Engineer: The target is a bacterial putative addiction module antidote protein: MSIKTKPFDVAEHLETDDDIWEFLAEVLETGTTSDFLHALNTAARAKGMTEVARQAGVTRASLYKSLSADGNPRFETIHKIVEALGGHLSVVGQ

The starting minibinder is: ENFLKDYGVPGDVPDPKENFEKYFGEMLEDIKEKYGLKILSVKKDKEKRRAEVIFERKGKKYFLRVLGLTLKKKGKIYLFFSNTLKRLN

Computed backbone of the complex, before any changes:
């Protein structure tokens, strides 16, 4: 019996904060900025877009626009969203 | 304009690098048939679990970036595809 891929909403599987951080970290390792914005959208949907927007101090519309494939948010906006998700940005060397 | 959904494998995938191309191929075939795509090019990177697809649909060209990502839950490894789409014309 073969298993086939199918439409899959990752947001439904991000149940804990650790799930969210693991997901975001992997995207940063393998993807571009656009991929990371998509991943932040997924994480924000997992937590609740309205609550994330409130905690980040932006409107829900601004959050959607910033995290779209066409988005070009300021770094300050990214920082606020990560903090609203309960995270903290840091830099690590290789 | 963003008509593609993310995809995933509904079961355990213990070796996601080795299985990336197989499941990516299954996804690509599914969306090709579902949305009537004309595939123009496919570039794959097995080591990074990435693929880039240029396709045409209803007279418009698109660039699709596919990332094969993992999530470990309850002793299983789930492989899924984060899809981002950009219209080129």
């Amino acid at each position: 019996m073969s298993i086939k891929t199918k439409p899959f909403d990752v947001a439904e599987h991000l149940e804990t904060d650790d799930d969210i951080w693991e997901f975001l970290a992997e995207v940063l390792e393998t993807g571009t900025t656009s991929d990371f914005l998509h991943a932040l959208n997924t994480a924000a949907r997992a937590k609740g877009m309205t609550e994330v927007a409130r905690q980040a101090g932006v409107t829900r519309a601004s959050l959607y626009k910033s995290l779209s494939a066409d988005g070009n948010p300021r770094f300050e906006t990214i920082h606020k969203i990560v903090e609203a998700l309960g995270g903290h940005l840091s830099v690590v060397g290789q | 304009e963003n008509f593609l959904k993310d995809y995933g494998v509904p079961g355990d995938v213990p070796d996601p690098k080795e299985n990336f191309e197989k499941y990516f191929g299954e996804m690509l075939e599914d969306i090709k048939e579902k949305y009537g795509l004309k595939i123009l090019s496919v570039k794959k990177d097995k080591e990074k679990r990435r693929a880039e697809v240029i396709f045409e649909r209803k007279g418009k060209k698109y660039f699709l970036r596919v990332l094969g990502l993992t999530l470990k839950k309850k002793g299983k490894i789930y492989l899924f595809f984060s899809n981002t789409l950009k219209r080129l014309n």

Analyst: All structures and binding outcomes here are computed predictions, not measurements.

Engineer: The first design is P10→I/R65→H. Binder loop residue P10 rests against target I3 and K6, while strand residue R65 contacts target T32 and forms a salt bridge with D35. What happens?

Analyst: Predicted binding is essentially unchanged, so the starting sequence remains the parent. I10 gains a backbone hydrogen bond with target K4, and H65 hydrogen-bonds to target D35, perhaps offsetting the lost contacts.

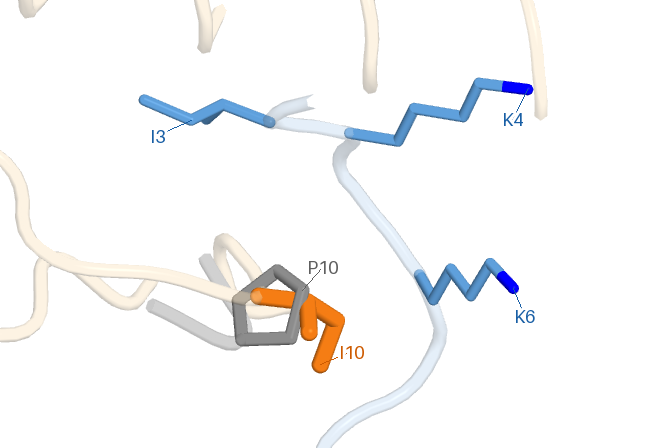
P10→I beside target I3, K4 and K6, with the old side chain gray, the new one orange and target residues blue. The close-ups each come from a single predicted structure, whose polar contacts are dashed; only those that persist from model to model count as bonds in the text.

Engineer: What about L67→K/T70→Q? On that same strand, L67 lies against target V27, G31 and D35, and T70 bonds to target E26 through backbone and side chain.

Analyst: Predicted binding is reduced. K67 trades that packing for a hydrogen bond to target T30, and Q70 keeps only the backbone bond. Either loss could matter.

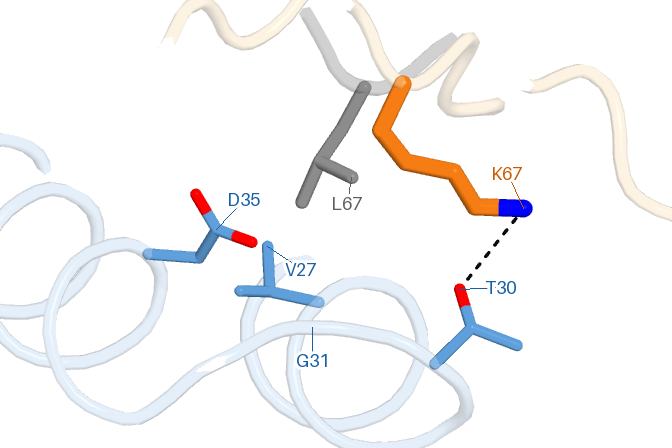
L67→K with target V27, T30, G31 and D35.

Engineer: And K5→G/Y7→W? Loop residue K5 grazes target P7, and Y7, on the first strand, covers target T5, K6 and P7.

Analyst: This improves predicted binding and becomes the parent. W7 covers the same residues, G5 makes no lasting contact, and binder D30 gains hydrogen bonds to target T5. A broader ring or a more flexible loop may seat this target segment better.

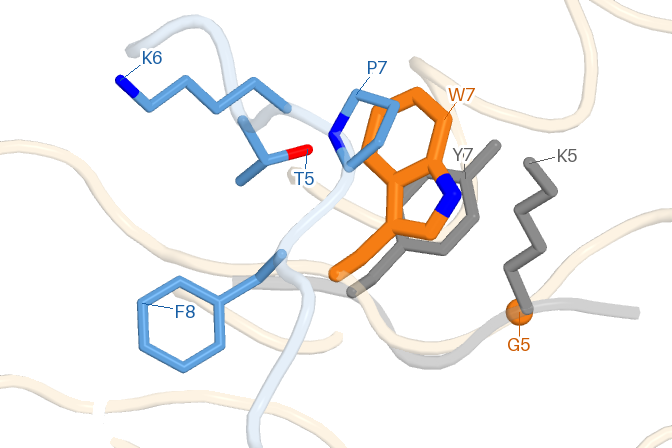
K5→G/Y7→W with target T5, K6, P7 and F8.

Engineer: W7→E/E33→Y replaces that ring and a helix residue salt-bridged to target K4. How does it fare?

Analyst: Predicted binding falls. E7 hydrogen-bonds to target T5 and K6 but leaves P7, and Y33 loses the salt bridge. The new polar contacts probably cannot repay those losses.

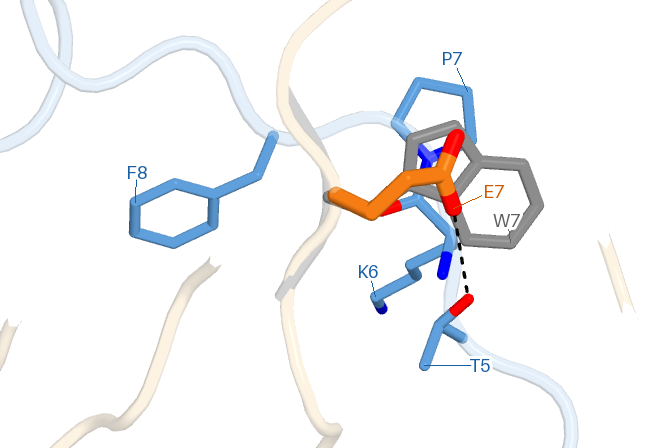
W7→E with target T5, K6, P7 and F8.

Engineer: Next is E26→F/K72→M. Binder helix residue E26 hydrogen-bonds to target S2, and strand residue K72 skims target D19 and E22.

Analyst: Predicted binding stays about level, and the parent stands. F26 leans on target S2 and I3, while M72 has no steady partner. Exchanging a hydrogen bond for packing may be an even trade.

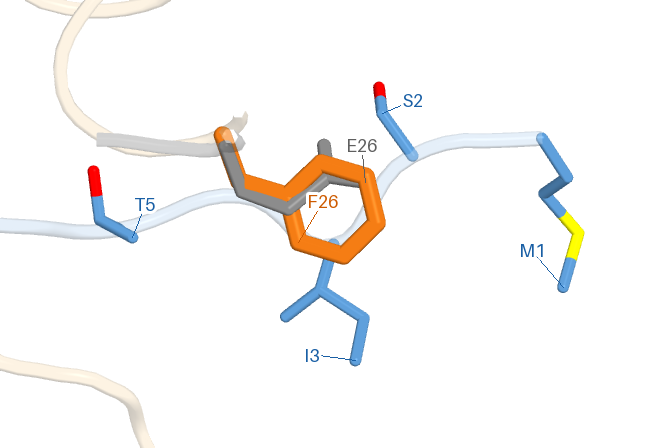
E26→F with target M1, S2, I3 and T5.

Engineer: What of D6→N/W7→F? Loop residue D6 pairs backbones with target F8 and touches V10; W7 spans target T5 to P7.

Analyst: The pair reduces predicted binding. N6 keeps the backbone bond but loses target V10, and F7 no longer covers target P7. Thinner coverage of this stretch is a plausible cause.

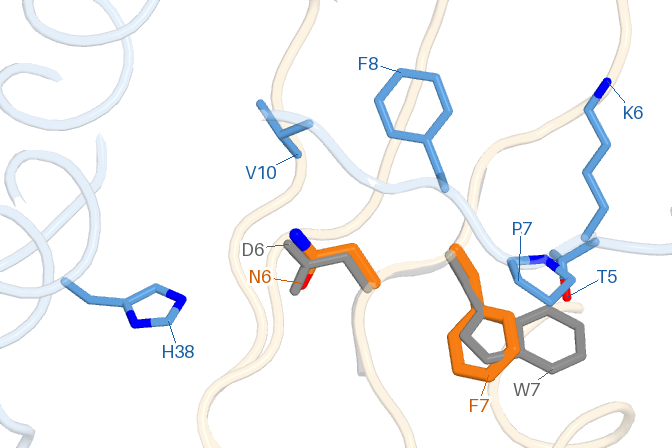
D6→N/W7→F with target T5 through F8, V10 and H38.

Engineer: Then P16→V/E26→I/R50→V? Helix residue P16 has no stable target contact, E26 bonds to target S2, and strand residue R50 bonds to the backbone of target T30 and G31.

Analyst: Predicted binding is improved, and all three carry forward. V16 and V50 lack steady partners, and I26 only brushes target I3, K4 and T5. Binder T84 settles against target H38, but the contacts don't readily explain the gain.

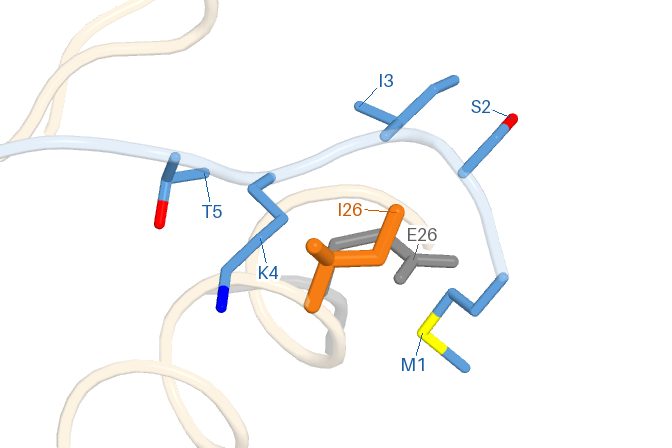
E26→I with target M1 through T5.

Engineer: How about V50→R/T70→S? V50 has no regular partner, and T70 hydrogen-bonds to target E26.

Analyst: Here predicted binding is reduced. R50 regains the target T30 backbone and S70 preserves the bonds to target E26, while binder T84 stops packing against target H38. The cause is unclear, though serine generally supports strands less well than threonine.

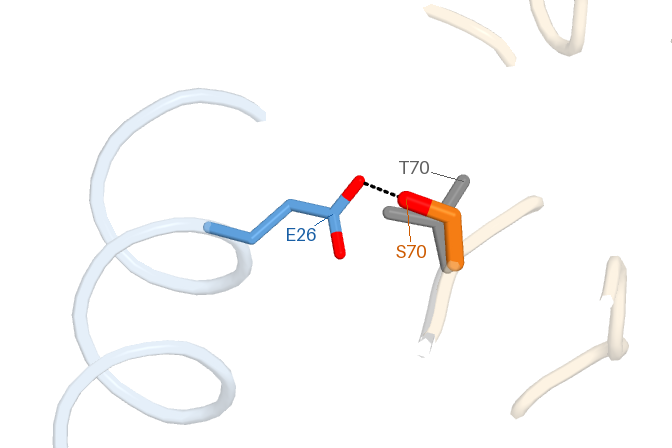
T70→S with target E26.

Engineer: And P10→D/L71→V? P10 lightly touches target K4 and T5, while strand residue L71 sits against target F8 and H13.

Analyst: Predicted binding drops. D10 adds a backbone bond with target K4 and a salt bridge with K6, but V71 scarcely reaches target H13 and L14. The lost nonpolar packing may outweigh those additions.

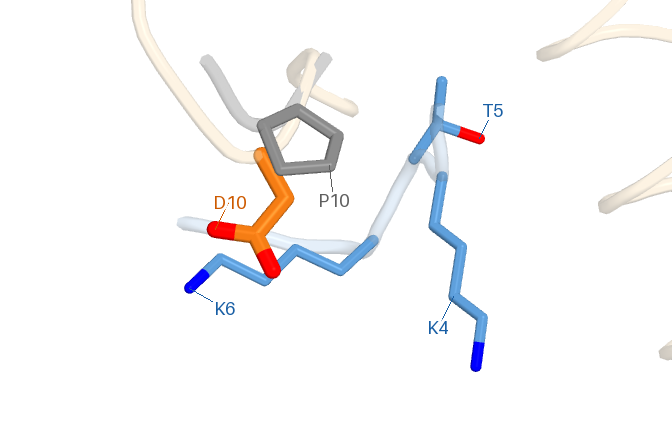
P10→D with target K4, T5 and K6.

Engineer: Consider D30→P/L67→F. Helix residue D30 contacts target K4 and hydrogen-bonds to T5; L67 meets target V27 and D35.

Analyst: Predicted binding is greatly reduced. P30 loses the hydrogen bonds, and F67 loses target V27. Proline may distort the helix, and the ring may fit poorly where leucine sat.

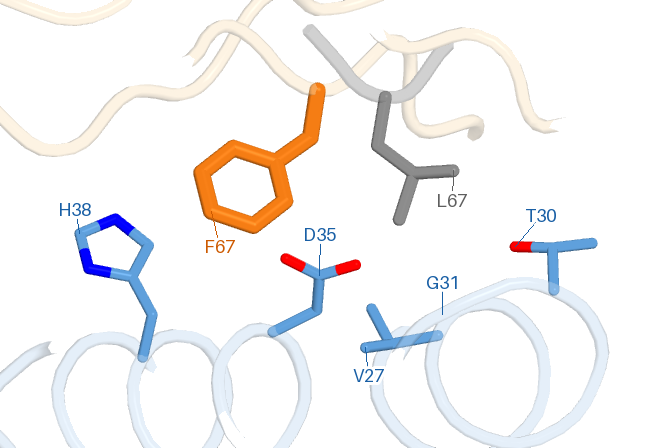
L67→F with target V27, T30, G31, D35 and H38.

Engineer: What does G8→F/R65→Y do? Strand residue G8 pairs backbones with target K6, and R65 salt-bridges target D35.

Analyst: It sharply reduces predicted binding. Binder F8 keeps the backbone bond and presses on target K6 and F8, while binder L71 loses target F8, suggesting crowding. Y65 swaps the salt bridge for a hydrogen bond, although the histidine design tolerates a similar swap.

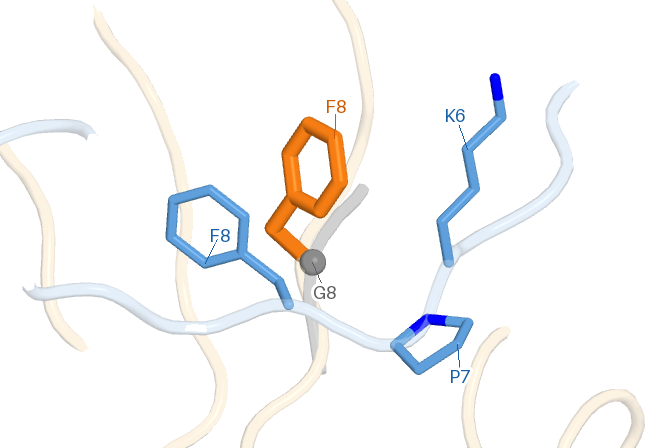
G8→F with target K6, P7 and F8.

Engineer: And V50→R/S82→L? V50 still lacks a partner, and strand residue S82 hydrogen-bonds to target H38.

Analyst: Predicted binding improves, making this the parent. R50 bonds to the backbone of target T30 and G31, and L82 nestles against target F23 and H38. Leucine may bury nonpolar surface on the target's helices, though its effect isn't isolated.

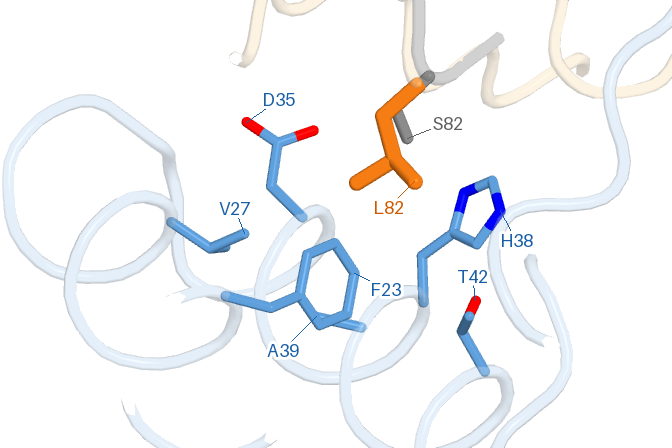
S82→L with target F23, V27, D35, H38, A39 and T42.

Engineer: Next, R50→K/K73→H. R50 holds that target backbone, while strand residue K73 salt-bridges target E15 and D19 and bonds to the H13 backbone.

Analyst: Predicted binding is reduced. K50 retains target T30 but not G31, and H73 engages only target E15. Mostly neutral histidine probably suits this acidic patch less, and lysine lacks arginine's spread of hydrogen-bond donors.

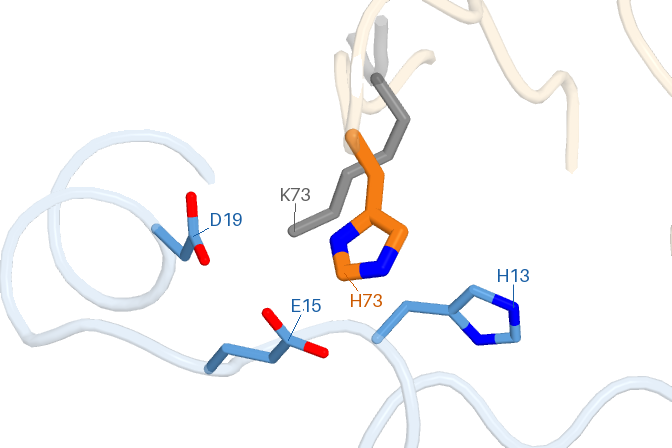
K73→H with target H13, E15 and D19.

Engineer: What about D6→N/M27→F? D6 now hydrogen-bonds to target H38 besides contacting F8 and V10, and helix residue M27 rests on target T5.

Analyst: These lower predicted binding. N6 retains only the backbone bond to target F8, and F27 hardly meets target T5. Losing aspartate's charge or methionine's flexible fit could be responsible.

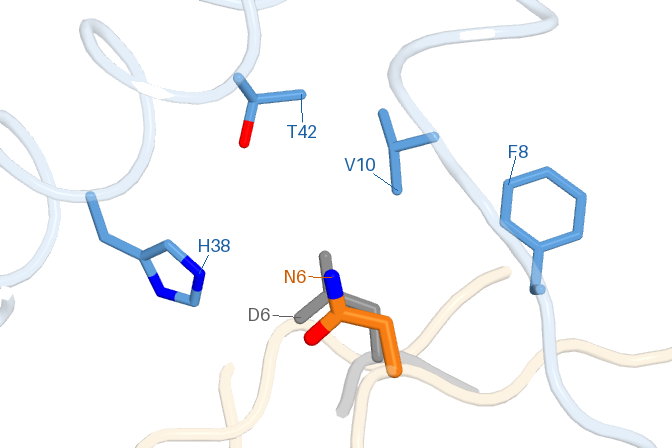
D6→N with target F8, V10, H38 and T42.

Engineer: And Y78→I/K86→R, both on the fifth strand? Y78 has no persistent target contact, and K86 grazes target D70.

Analyst: Predicted binding is improved, and this becomes the parent. I78 reaches target F8, while R86 remains peripheral. Binder R65 gains a hydrogen bond to target T32, and binder L82 meets target V27. Fuller nonpolar packing may help, but neither substitution appears alone.

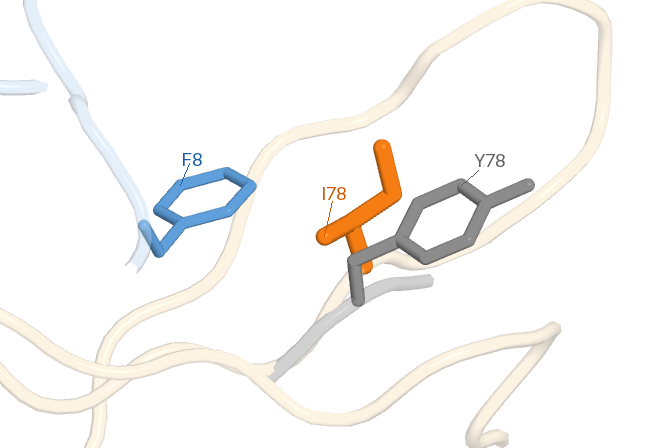
Y78→I with target F8.

Engineer: How does D6→N/I78→H fare? D6 contacts target F8, V10 and H38, and I78 lies against target F8.

Analyst: There is a large reduction in predicted binding. N6 loses the bond to target H38, and H78 loses target F8. Both changes plausibly loosen the fit around that aromatic ring.

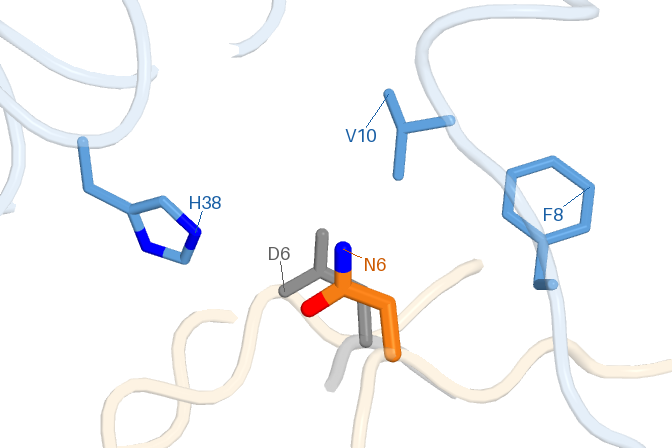
D6→N with target F8, V10 and H38.

Engineer: And K48→Q/L67→S? Loop residue K48 brushes target T30, and L67 covers target V27, T30, G31 and D35.

Analyst: Predicted binding falls steeply. Q48 remains marginal, while S67 only hydrogen-bonds to target D35, and binder R65 loses packing too. Serine is probably too small and polar for this patch.

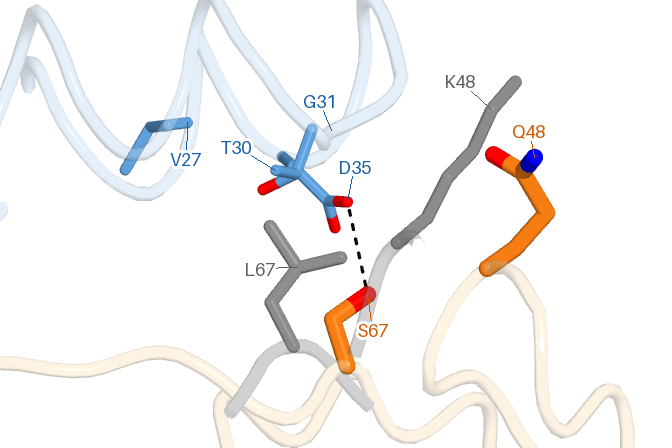
K48→Q/L67→S with target V27, T30, G31 and D35.

Engineer: Which design is best overall?

Analyst: The one carrying K5→G/Y7→W/P16→V/E26→I/Y78→I/S82→L/K86→R, with R50 restored. Its predicted binding is greatly improved over the start, and its interface is modeled with confidence: ENFLGDWGVPGDVPDVKENFEKYFGIMLEDIKEKYGLKILSVKKDKEKRRAEVIFERKGKKYFLRVLGLTLKKKGKIILFFLNTLRRLN

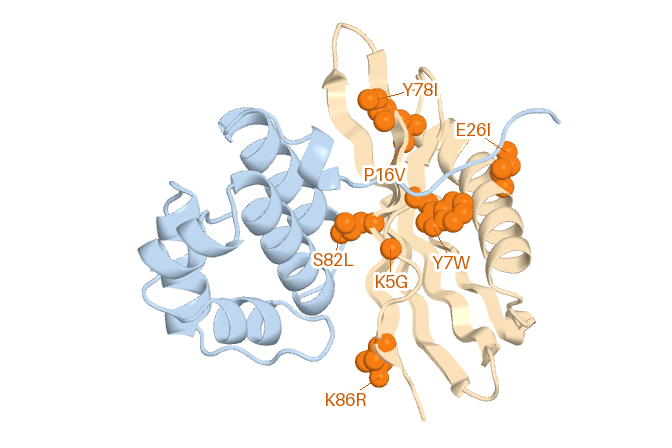
The final complex, with the target pale blue, the binder pale orange and side chains that differ from the start as orange spheres.

Engineer: What does this target want from a binder?

Analyst: The predictions favor a nonpolar strand face, with binder L67, L69, L71, I78, F80 and L82 covering the area around target F8, F23 and V27. Along the target's N-terminal segment, they favor a broad ring at binder position 7, backbone pairing through D6 and G8, and support from M27, D30 and E33.

Polar partners surround this core. Binder K73 meets target E15 and D19, binder R49 and T70 meet target E26, and binder R50 meets the target T30 backbone. Binder R65 and T84 engage target D35, and binder D6 reaches target H38.

Because substitutions come in groups, the cautions are tentative. The predictions disfavor designs that replace L67 with a charged, small or aromatic residue, shrink W7 or L71, enlarge G8, neutralize D6 or K73, or put proline at 30 or histidine at 78.